# Mutations in a nanobody designed against a HicB family antitoxin

The target is a type II toxin-antitoxin system HicB family antitoxin from the Terrabacteria group.

Target sequence: MSNYRYTIILHPDQEEGGYTVTVPALPGCITQGDTMDEAIAMAKDAIRLHIESLIAEGQPVPQEDEPPQAITIDVAA

Starting nanobody, numbered sequentially along the chain: QVQLQESGGGLVQPGGSLRLSCAASGFTVRKANMSWVRQAPGEGREWVSTILKNGGFTYYADSVEGRFTIARDNVKNTLYLLMDSLKSDDTAVYYCARYYLSSTTPASYYWGQGTQVTVSS

The predicted pose of the binder on its target:
């Protein structure tokens, strides 16, 4: 099997708890999980489904050229 | 049984507006992650927008953000896509989709039949 590498972003869901996951390189690949571990597992399955759908339609699978980075900064205001 | 029926498509001039509807049965729209996906002639399917279950957070493809609005009516069990400032590139069949995902089964989609949107000058 091919092995793909994607950055995922976990967003805490304040209303329902758990996490929503987005995949920057795969627009529309959005999942949820009740814990961080579950959210990661759901994201892996959703990414697989997304890739399989693209291949079935004869579309190229987007690749992540350079992983996005997240940094935290302090700003005085 | 899950059923999704899109409607509201049509012919519109550039800069015009349309509201698409997706009547759902067999499940509660508020309790599902719901998406709009479109397919132009001769092209693959392109994700347009998603509204998440319960809290209703919304996400948009870059190509439509600021112009399209996804919404739902929980009383009518219906998903909407409000499309403003339409362009010729928006011409496509628009599909309503329910995104199903669980920890014990592979992810899957349930699709509607689609509604045609044509933007031409």
């Amino acid at each position: 099997m091919s092995n793909y590498r994607y950055t995922i972003i976990l967003h805490p869901d304040q209303e329902e708890g758990g996490y929503t996951v987005t995949v920057p390189a795969l627009p529309g690949c959005i999942t949820q999980g009740d814990t961080m571990d579950e959210a990661i597992a759901m994201a892996k399955d959703a990414i697989r489904l997304h890739i399989e759908s693209l291949i079935a339609e004869g579309q190229p699978v987007p690749q992540e050229d350079e992983p996005p980075q997240a940094i935290t900064i302090d700003v005085a205001a | 049984q899950v059923q999704l029926q899109e409607s509201g498509g049509g012919l519109v001039q550039p800069g015009g507006s349309l509201r698409l509807s997706c009547a759902a049965s067999g499940f509660t729209v508020r309790k599902a992650n719901m998406s709009w996906v479109r397919q132009a002639p001769g092209e693959g399917r392109e994700w347009v927008s998603t509204i998440l279950k319960n809290g209703g957070f919304t996400y948009y493809a870059d190509s439509v953000e600021g112009r399209f609005t996804i919404a739902r009516d929980n009383v009518k069990n219906t998903l909407y896509l409000l499309m403003d400032s339409l362009k010729s590139d928006d011409t496509a069949v628009y599909y309503c989709a329910r995104y199903y995902l669980s920890s014990t089964t592979p992810a899957s989609y349930y699709w509607g039949q689609g509604t045609q949107v044509t933007v031409s000058s």

All structures and outcomes here are computed, so each verdict reflects a predicted interface score and not a measured affinity.

## Thr50 to Val, Asn54 to Tyr and Pro106 to Lys

The first design mutates nanobody Thr50 to Val and Asn54 to Tyr in CDR2, and Pro106 to Lys in CDR3. It is a poorer predicted binder than the starting nanobody, which remains the parent sequence.

In the parent, Thr50 rests against target Ile30, Asn54 hydrogen bonds to target Glu16, and Pro106 has no consistent partner. The mutant cannot be placed reliably on the target, and the three effects cannot be separated.

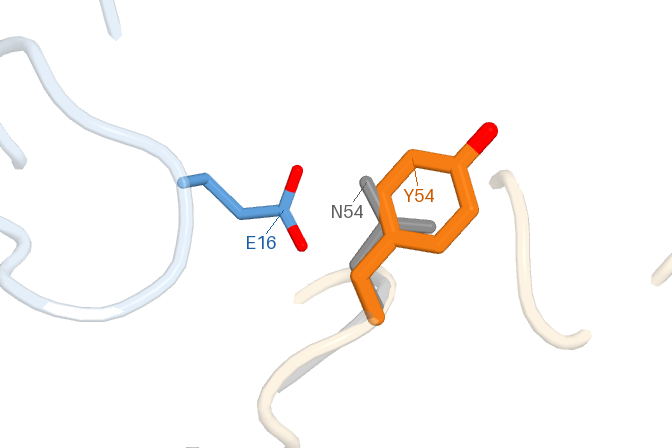
Asn54 to Tyr near target Glu16, with the variant laid onto the parent's pose, the old side chain in gray, the new one in orange and the target in blue. Each close-up shows one of several predicted models, with close polar atoms joined by dashes; only those that persist from model to model count as bonds in the text.

## Tyr99 to Thr

Mutating Tyr99 to Thr in CDR3 gives a design that is inferior by the score, and it is dropped. The tyrosine lies against Ile30 and Thr31 on a target strand, whereas the threonine design has no dependable binding geometry. A short side chain probably cannot fill the space that the ring occupies.

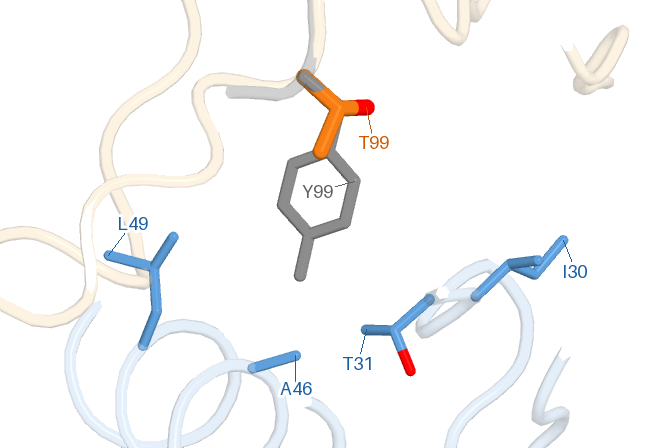
Tyr99 to Thr, overlaid on the parent's pose, with target Ile30, Thr31, Ala46 and Leu49.

## Asn33 to Pro, Tyr59 to Trp and Ser102 to Tyr

Asn33 to Pro in CDR1, Tyr59 to Trp in CDR2 and Ser102 to Tyr in CDR3 together make a poorer predicted binder, so the parent sequence stays.

Tyr59 originally covers target Thr22 and Ile30, while Asn33 and Ser102 graze target Gln32 and Met42, respectively. The mutant's placement is uncertain. Proline may strain the backbone, or the larger rings may crowd the interface, but no mutation is tested alone.

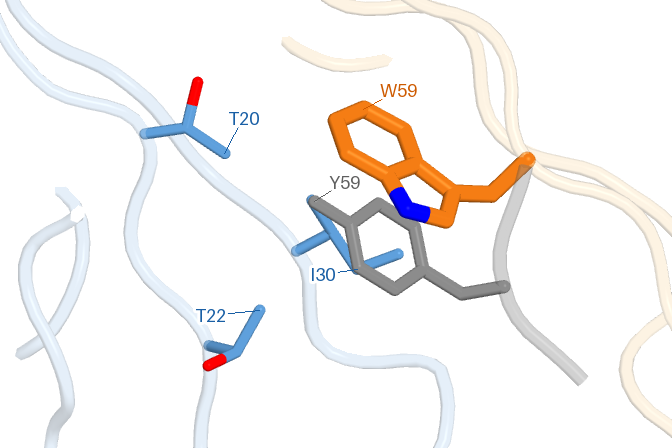
Tyr59 to Trp with target Thr20, Thr22 and Ile30.

## Gly55 to Leu

With Gly55 to Leu in CDR2, the design is inferior by the score and is set aside. Gly55 sits just within reach of target Glu15, and the mutant yields no trustworthy complex. The loop may need glycine's flexibility, or a hydrophobic side chain may be ill suited to this acidic stretch of the target.

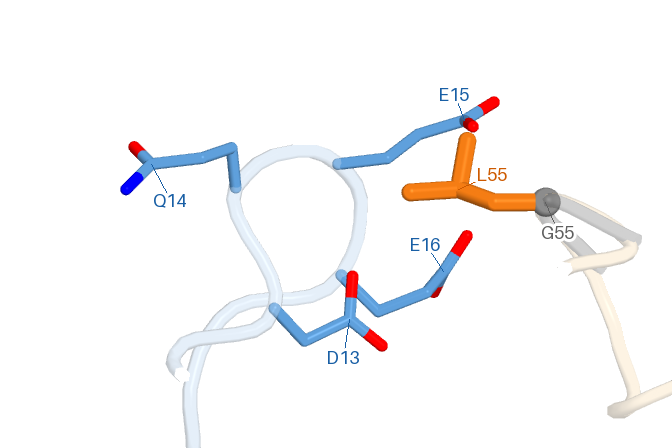
Gly55 to Leu, overlaid on the parent's pose, with target Asp13, Gln14, Glu15 and Glu16.

## Tyr109 to Leu

Tyr109 to Leu in CDR3 leaves the score about level, and the parent sequence is retained. Tyrosine leans on Leu49 in a target helix, while leucine only brushes target Leu49 and Ser53. Elsewhere, binder Leu101 gains contact with target Ala46, and binder Asn54 loses its hydrogen bond to target Glu16. These shifts may offset one another.

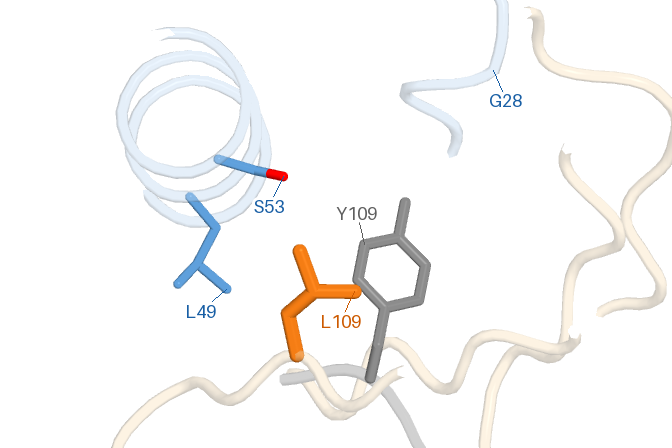
Tyr109 to Leu with target Gly28, Leu49 and Ser53.

## Leu52 to Ser, Gly55 to Lys and Ser102 to Phe

This design combines Leu52 to Ser and Gly55 to Lys in CDR2 with Ser102 to Phe in CDR3. It is a poorer predicted binder and is not kept.

In the parent, Leu52 sits against target Thr20, while Gly55 and Ser102 make marginal contact with target Glu15 and Met42, respectively. No reliable arrangement emerges for the mutant. Losing leucine's nonpolar surface is one plausible cost, although either of the other mutations could be responsible.

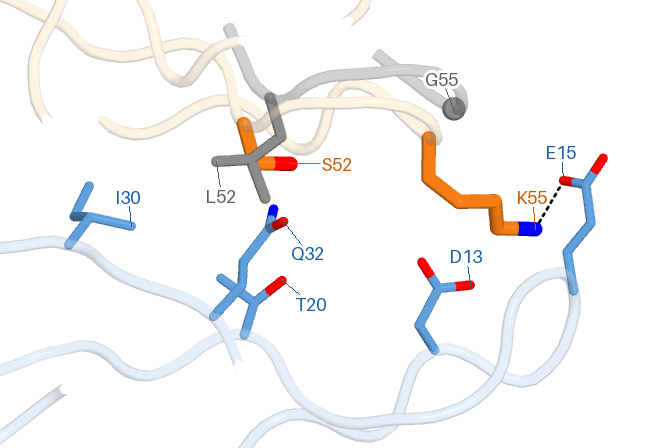
Leu52 to Ser and Gly55 to Lys with target Asp13, Glu15, Thr20, Ile30 and Gln32.

## Asn33 to Gln, Ser103 to Lys and Thr105 to Ile

This design combines Asn33 to Gln in CDR1 with Ser103 to Lys and Thr105 to Ile in CDR3. It is superior by the score and becomes the parent sequence.

Where Asn33 only grazes target Gln32, the longer glutamine hydrogen bonds to the backbone of target Ile30. Ser103 lightly contacts target Glu38 and Met42, whereas lysine lies along Glu38 and forms a salt bridge with it. Position 105, previously without a stable partner, now just reaches target Asp45, and binder Leu52 adds contact with target Gln32. Longer polar side chains reaching complementary partners could explain the gain, but the credit belongs to the three mutations jointly.

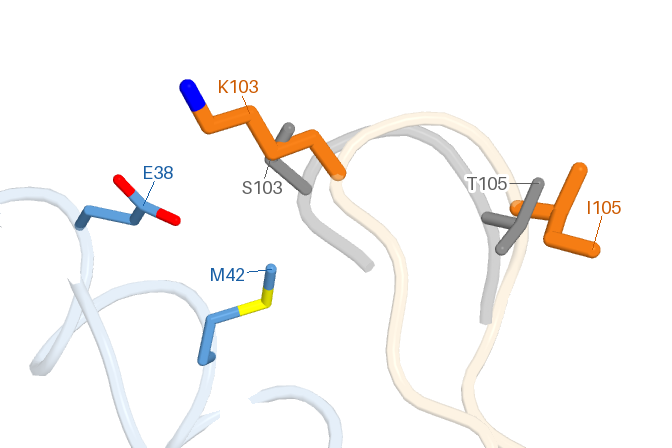
Ser103 to Lys and Thr105 to Ile with target Glu38 and Met42.

## Ser102 to Asp

Ser102 to Asp in CDR3 produces a comparable predicted binder and is not adopted. Serine has a glancing contact with target Met42, and aspartate has no persistent one, suggesting that this contact contributes little.

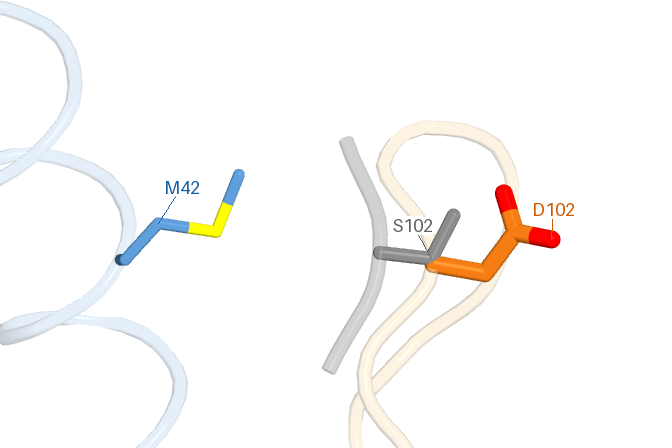
Ser102 to Asp with target Met42.

## Ile105 to Leu

Changing Ile105 to Leu in CDR3 makes little difference to the score, so isoleucine stays. Its faint contact with target Asp45 disappears with leucine. The position seems too peripheral for the difference in branching to matter.

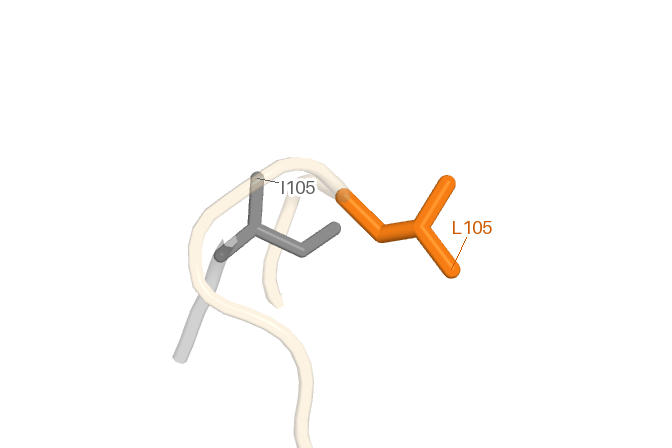
Ile105 to Leu, with the parent laid onto the new pose and no target residue close enough to draw.

## Lys53 to Arg

Lys53 to Arg in CDR2 yields a better predicted binder and is carried forward. Lysine rests on target Gln32, whereas arginine makes only light contact with target Glu16 and Gln32.

The added bonds lie elsewhere. Binder Tyr99 hydrogen bonds to target Thr31, and framework Arg45 recovers a backbone hydrogen bond with target Glu57 seen in the starting complex. Binder Leu52 loses its contact with target Gln32. Arginine keeps the positive charge in a broader, flatter group and may subtly reseat the nanobody, but its own contacts do not explain the gain.

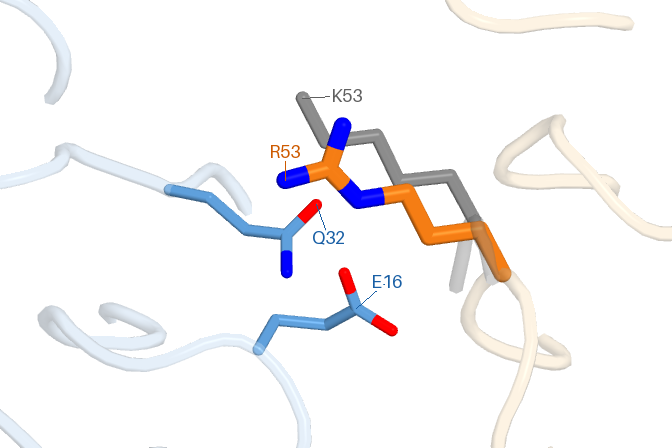
Lys53 to Arg with target Glu16 and Gln32.

## Tyr109 to Trp

The design carrying Tyr109 to Trp in CDR3 is inferior by the score, and tyrosine is retained. Both rings lie against target Leu49. With tryptophan, however, binder Tyr99 loses its hydrogen bond to target Thr31, and binder Lys103 loses its salt bridge to target Glu38. Since the smaller leucine is tolerated in an earlier parent, the extra bulk may be displacing the rest of CDR3.

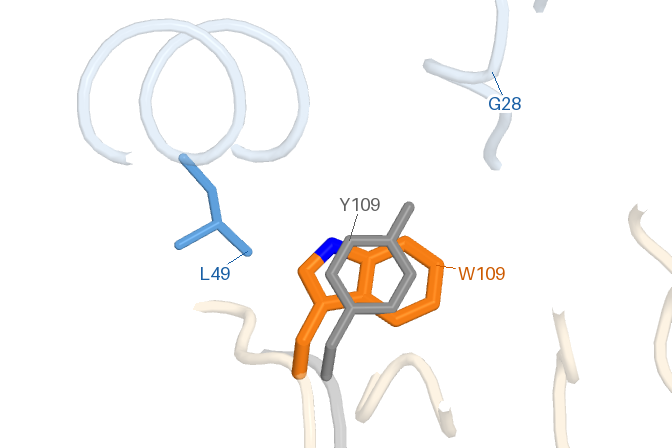
Tyr109 to Trp with target Gly28 and Leu49.

## Lys31 to Arg

Lys31 to Arg in CDR1 is about equivalent by the score and is not kept. Neither side chain engages the target consistently. The salt bridge from binder Lys103 to target Glu38 disappears here too, so its loss need not make a design poorer.

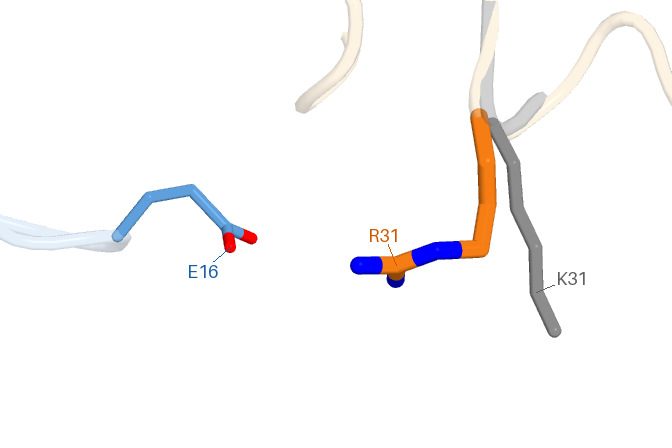
Lys31 to Arg with target Glu16.

## Arg53 to Lys, Tyr99 to Ser and Pro106 to Ala

Reverting Arg53 to Lys in CDR2, together with Tyr99 to Ser and Pro106 to Ala in CDR3, gives a far poorer predicted binder. The parent sequence is unchanged.

In the parent, Tyr99 both rests on and hydrogen bonds to target Thr31. Arg53 skims target Glu16 and Gln32, and Pro106 skims target Asp45 and Arg48. The mutant has no credible docked position. Removing the ring is a likely cause, given the threonine result, but the design also undoes a favorable mutation and removes a proline that may stiffen CDR3.

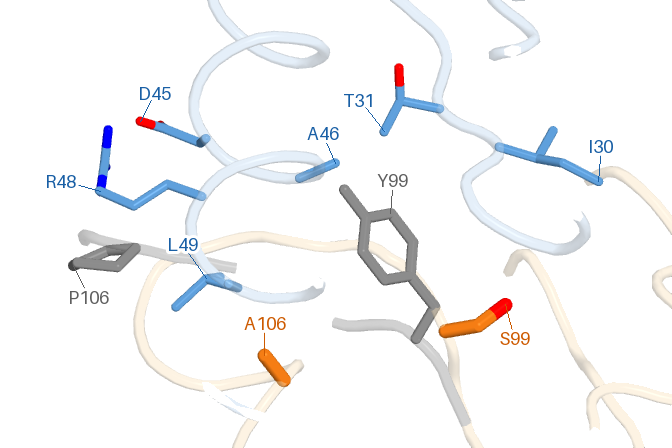
Tyr99 to Ser and Pro106 to Ala with target Ile30, Thr31, Asp45, Ala46, Arg48 and Leu49.

## Tyr99 to Glu, Ala107 to Leu and Ser108 to Thr

With Tyr99 to Glu, Ala107 to Leu and Ser108 to Thr, all in CDR3, the design is inferior by the score and is discarded.

Glutamate keeps none of tyrosine's hold on target Thr31. Leu107 meets target Ala46 and Leu49 but lacks alanine's backbone hydrogen bond with target Asp45, and Thr108 loses serine's slight contact with target Leu49. Binder Arg45, Leu101 and Lys103 also lose, respectively, the hydrogen bond to target Glu57, the contact with target Met42 and the salt bridge to target Glu38. The new hydrophobic contact apparently cannot compensate for such widespread loosening.

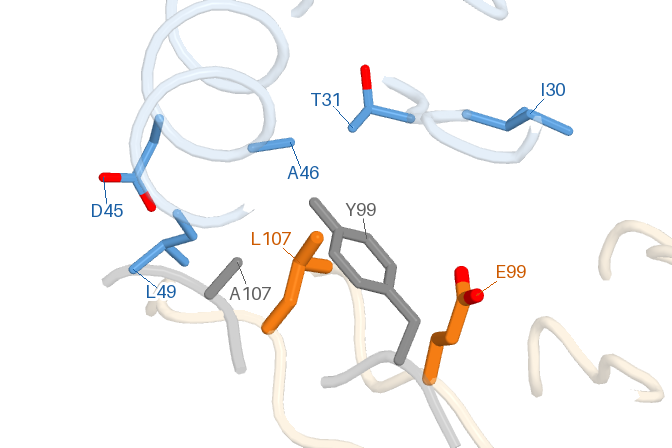
Ala107 to Leu and Tyr99 to Glu with target Ile30, Thr31, Asp45, Ala46 and Leu49.

## Leu101 to Asp

Mutating Leu101 to Asp in CDR3 gives a better predicted binder, which becomes the parent sequence. Leucine lies against target Gln32 and Met42. Aspartate keeps the Met42 contact and hydrogen bonds to target Thr31, while binder Tyr99 gives up its own bond to that residue.

The two side chains branch similarly, but a carboxylate can accept hydrogen bonds. It may therefore better suit this partly polar site between a target strand and helix.

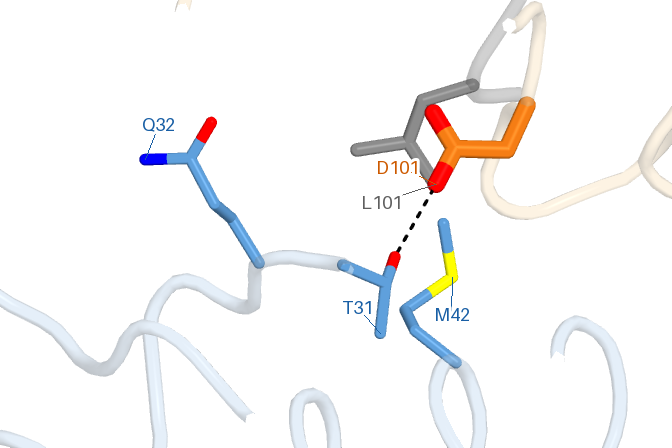
Leu101 to Asp with target Thr31, Gln32 and Met42.

## Lys31 to Arg in the Asp101 background

Applied to the new parent sequence, Lys31 to Arg again gives a similar predicted binder, and lysine stays. Neither residue has a lasting target contact. A backbone hydrogen bond between binder Ala107 and target Arg48 is lost without evident cost.

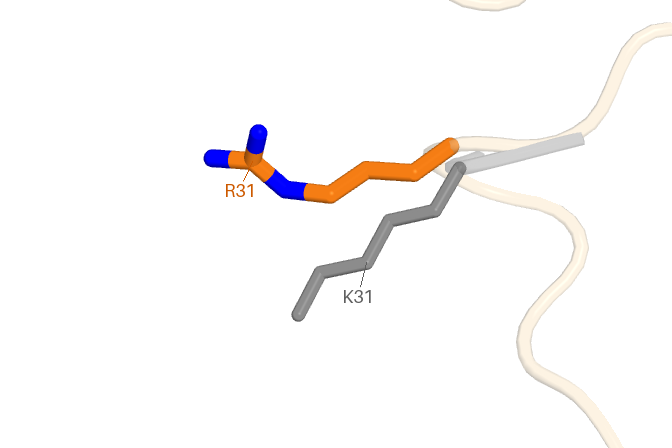
Lys31 to Arg, with no target residue near enough to be drawn.

## Gly55 to Asp, Ser102 to Asn and Ser108 to Arg

Gly55 to Asp in CDR2, with Ser102 to Asn and Ser108 to Arg in CDR3, leaves the design on a par with the parent by the score. None is carried forward.

Position 55 shifts its light contact from target Glu16 to Glu15, position 102 leaves target Met42, and position 108 still grazes target Leu49. Binder Arg53 settles against target Gln32. Meanwhile, binder Asp101 loses its bond to target Thr31 and approaches the like-charged target Asp45, and binder Ala107 loses its backbone bonds with target Asp45 and Arg48.

The contacts do not explain why these losses cost so little. Tolerance of aspartate here suggests that glycine is not strictly required at position 55.

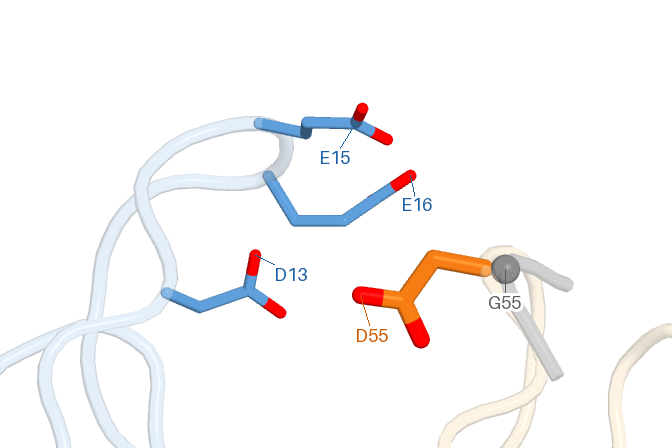
Gly55 to Asp with target Asp13, Glu15 and Glu16.

## Tyr99 to Ser

On its own, Tyr99 to Ser in CDR3 is far inferior by the score and is rejected. In this parent the ring lies against target Leu49, and with serine the complex cannot be modelled with confidence. Tyr99 no longer bonds to target Thr31 at this stage, so its value probably lies in its aromatic bulk, which a small hydroxyl-bearing residue cannot supply.

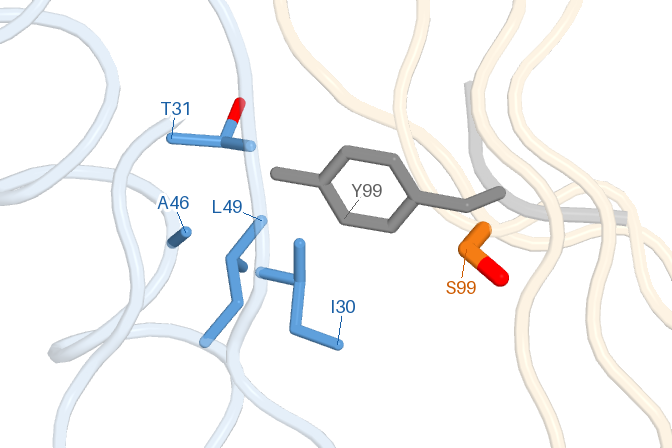
Tyr99 to Ser with target Ile30, Thr31, Ala46 and Leu49.

## Ser102 to Glu

Ser102 to Glu in CDR3 makes neither a better nor a poorer predicted binder, and the parent sequence stands. As with aspartate and asparagine, the weak contact with target Met42 vanishes and no stable one replaces it.

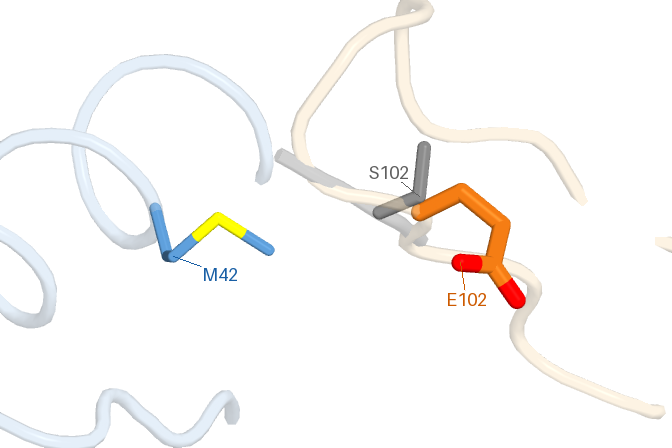
Ser102 to Glu with target Met42.

## The final design and what the predictions favor

The best design carries Asn33 to Gln, Lys53 to Arg, Leu101 to Asp, Ser103 to Lys and Thr105 to Ile. It is a far better predicted binder than the starting nanobody, and its interface is modelled with moderate confidence.

Final sequence: QVQLQESGGGLVQPGGSLRLSCAASGFTVRKAQMSWVRQAPGEGREWVSTILRNGGFTYYADSVEGRFTIARDNVKNTLYLLMDSLKSDDTAVYYCARYYDSKTIPASYYWGQGTQVTVSS

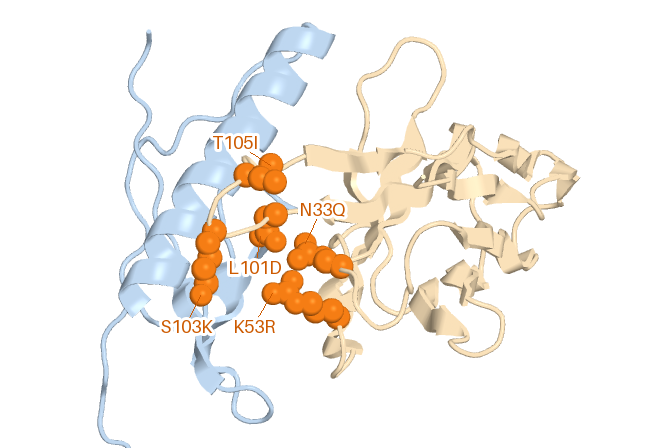
The whole final complex, with the target in pale blue, the binder in pale orange and the side chains that differ from the start as orange spheres.

The predictions favor a binder that covers the target's nonpolar patches with aromatic and aliphatic groups. Binder Tyr99 has the strongest support, since every design that replaces it is poorer. It joins Tyr109 against target Leu49. Binder Trp47 covers target Pro27 and Gly28, while binder Thr50, Leu52 and Tyr59 cover the target strand residues Thr20, Thr22 and Ile30, although none of these four binder positions is tested alone.

Around this core, the predictions favor polar side chains that reach a partner. Single mutations support Asp101 and Arg53, which in the final complex hydrogen bond to target Thr31 and Gln32, respectively. Gln33, bonded to the backbone of target Ile30, and Lys103, paired with target Glu38, are supported only as a group with Ile105. Further contacts link binder Asn54 to target Glu16, binder Arg45 to target Glu57, and binder Ala107, through backbone hydrogen bonds, to target Asp45 and Arg48.

Conservative swaps at binder positions 31 and 105, and acidic residues at 102, bring no predicted gain. The predictions disfavor a small residue at 99, tryptophan at 109 and leucine at 55. Glutamate at 99 and aromatic residues at 102 also warrant caution, though they appear only in designs with several mutations.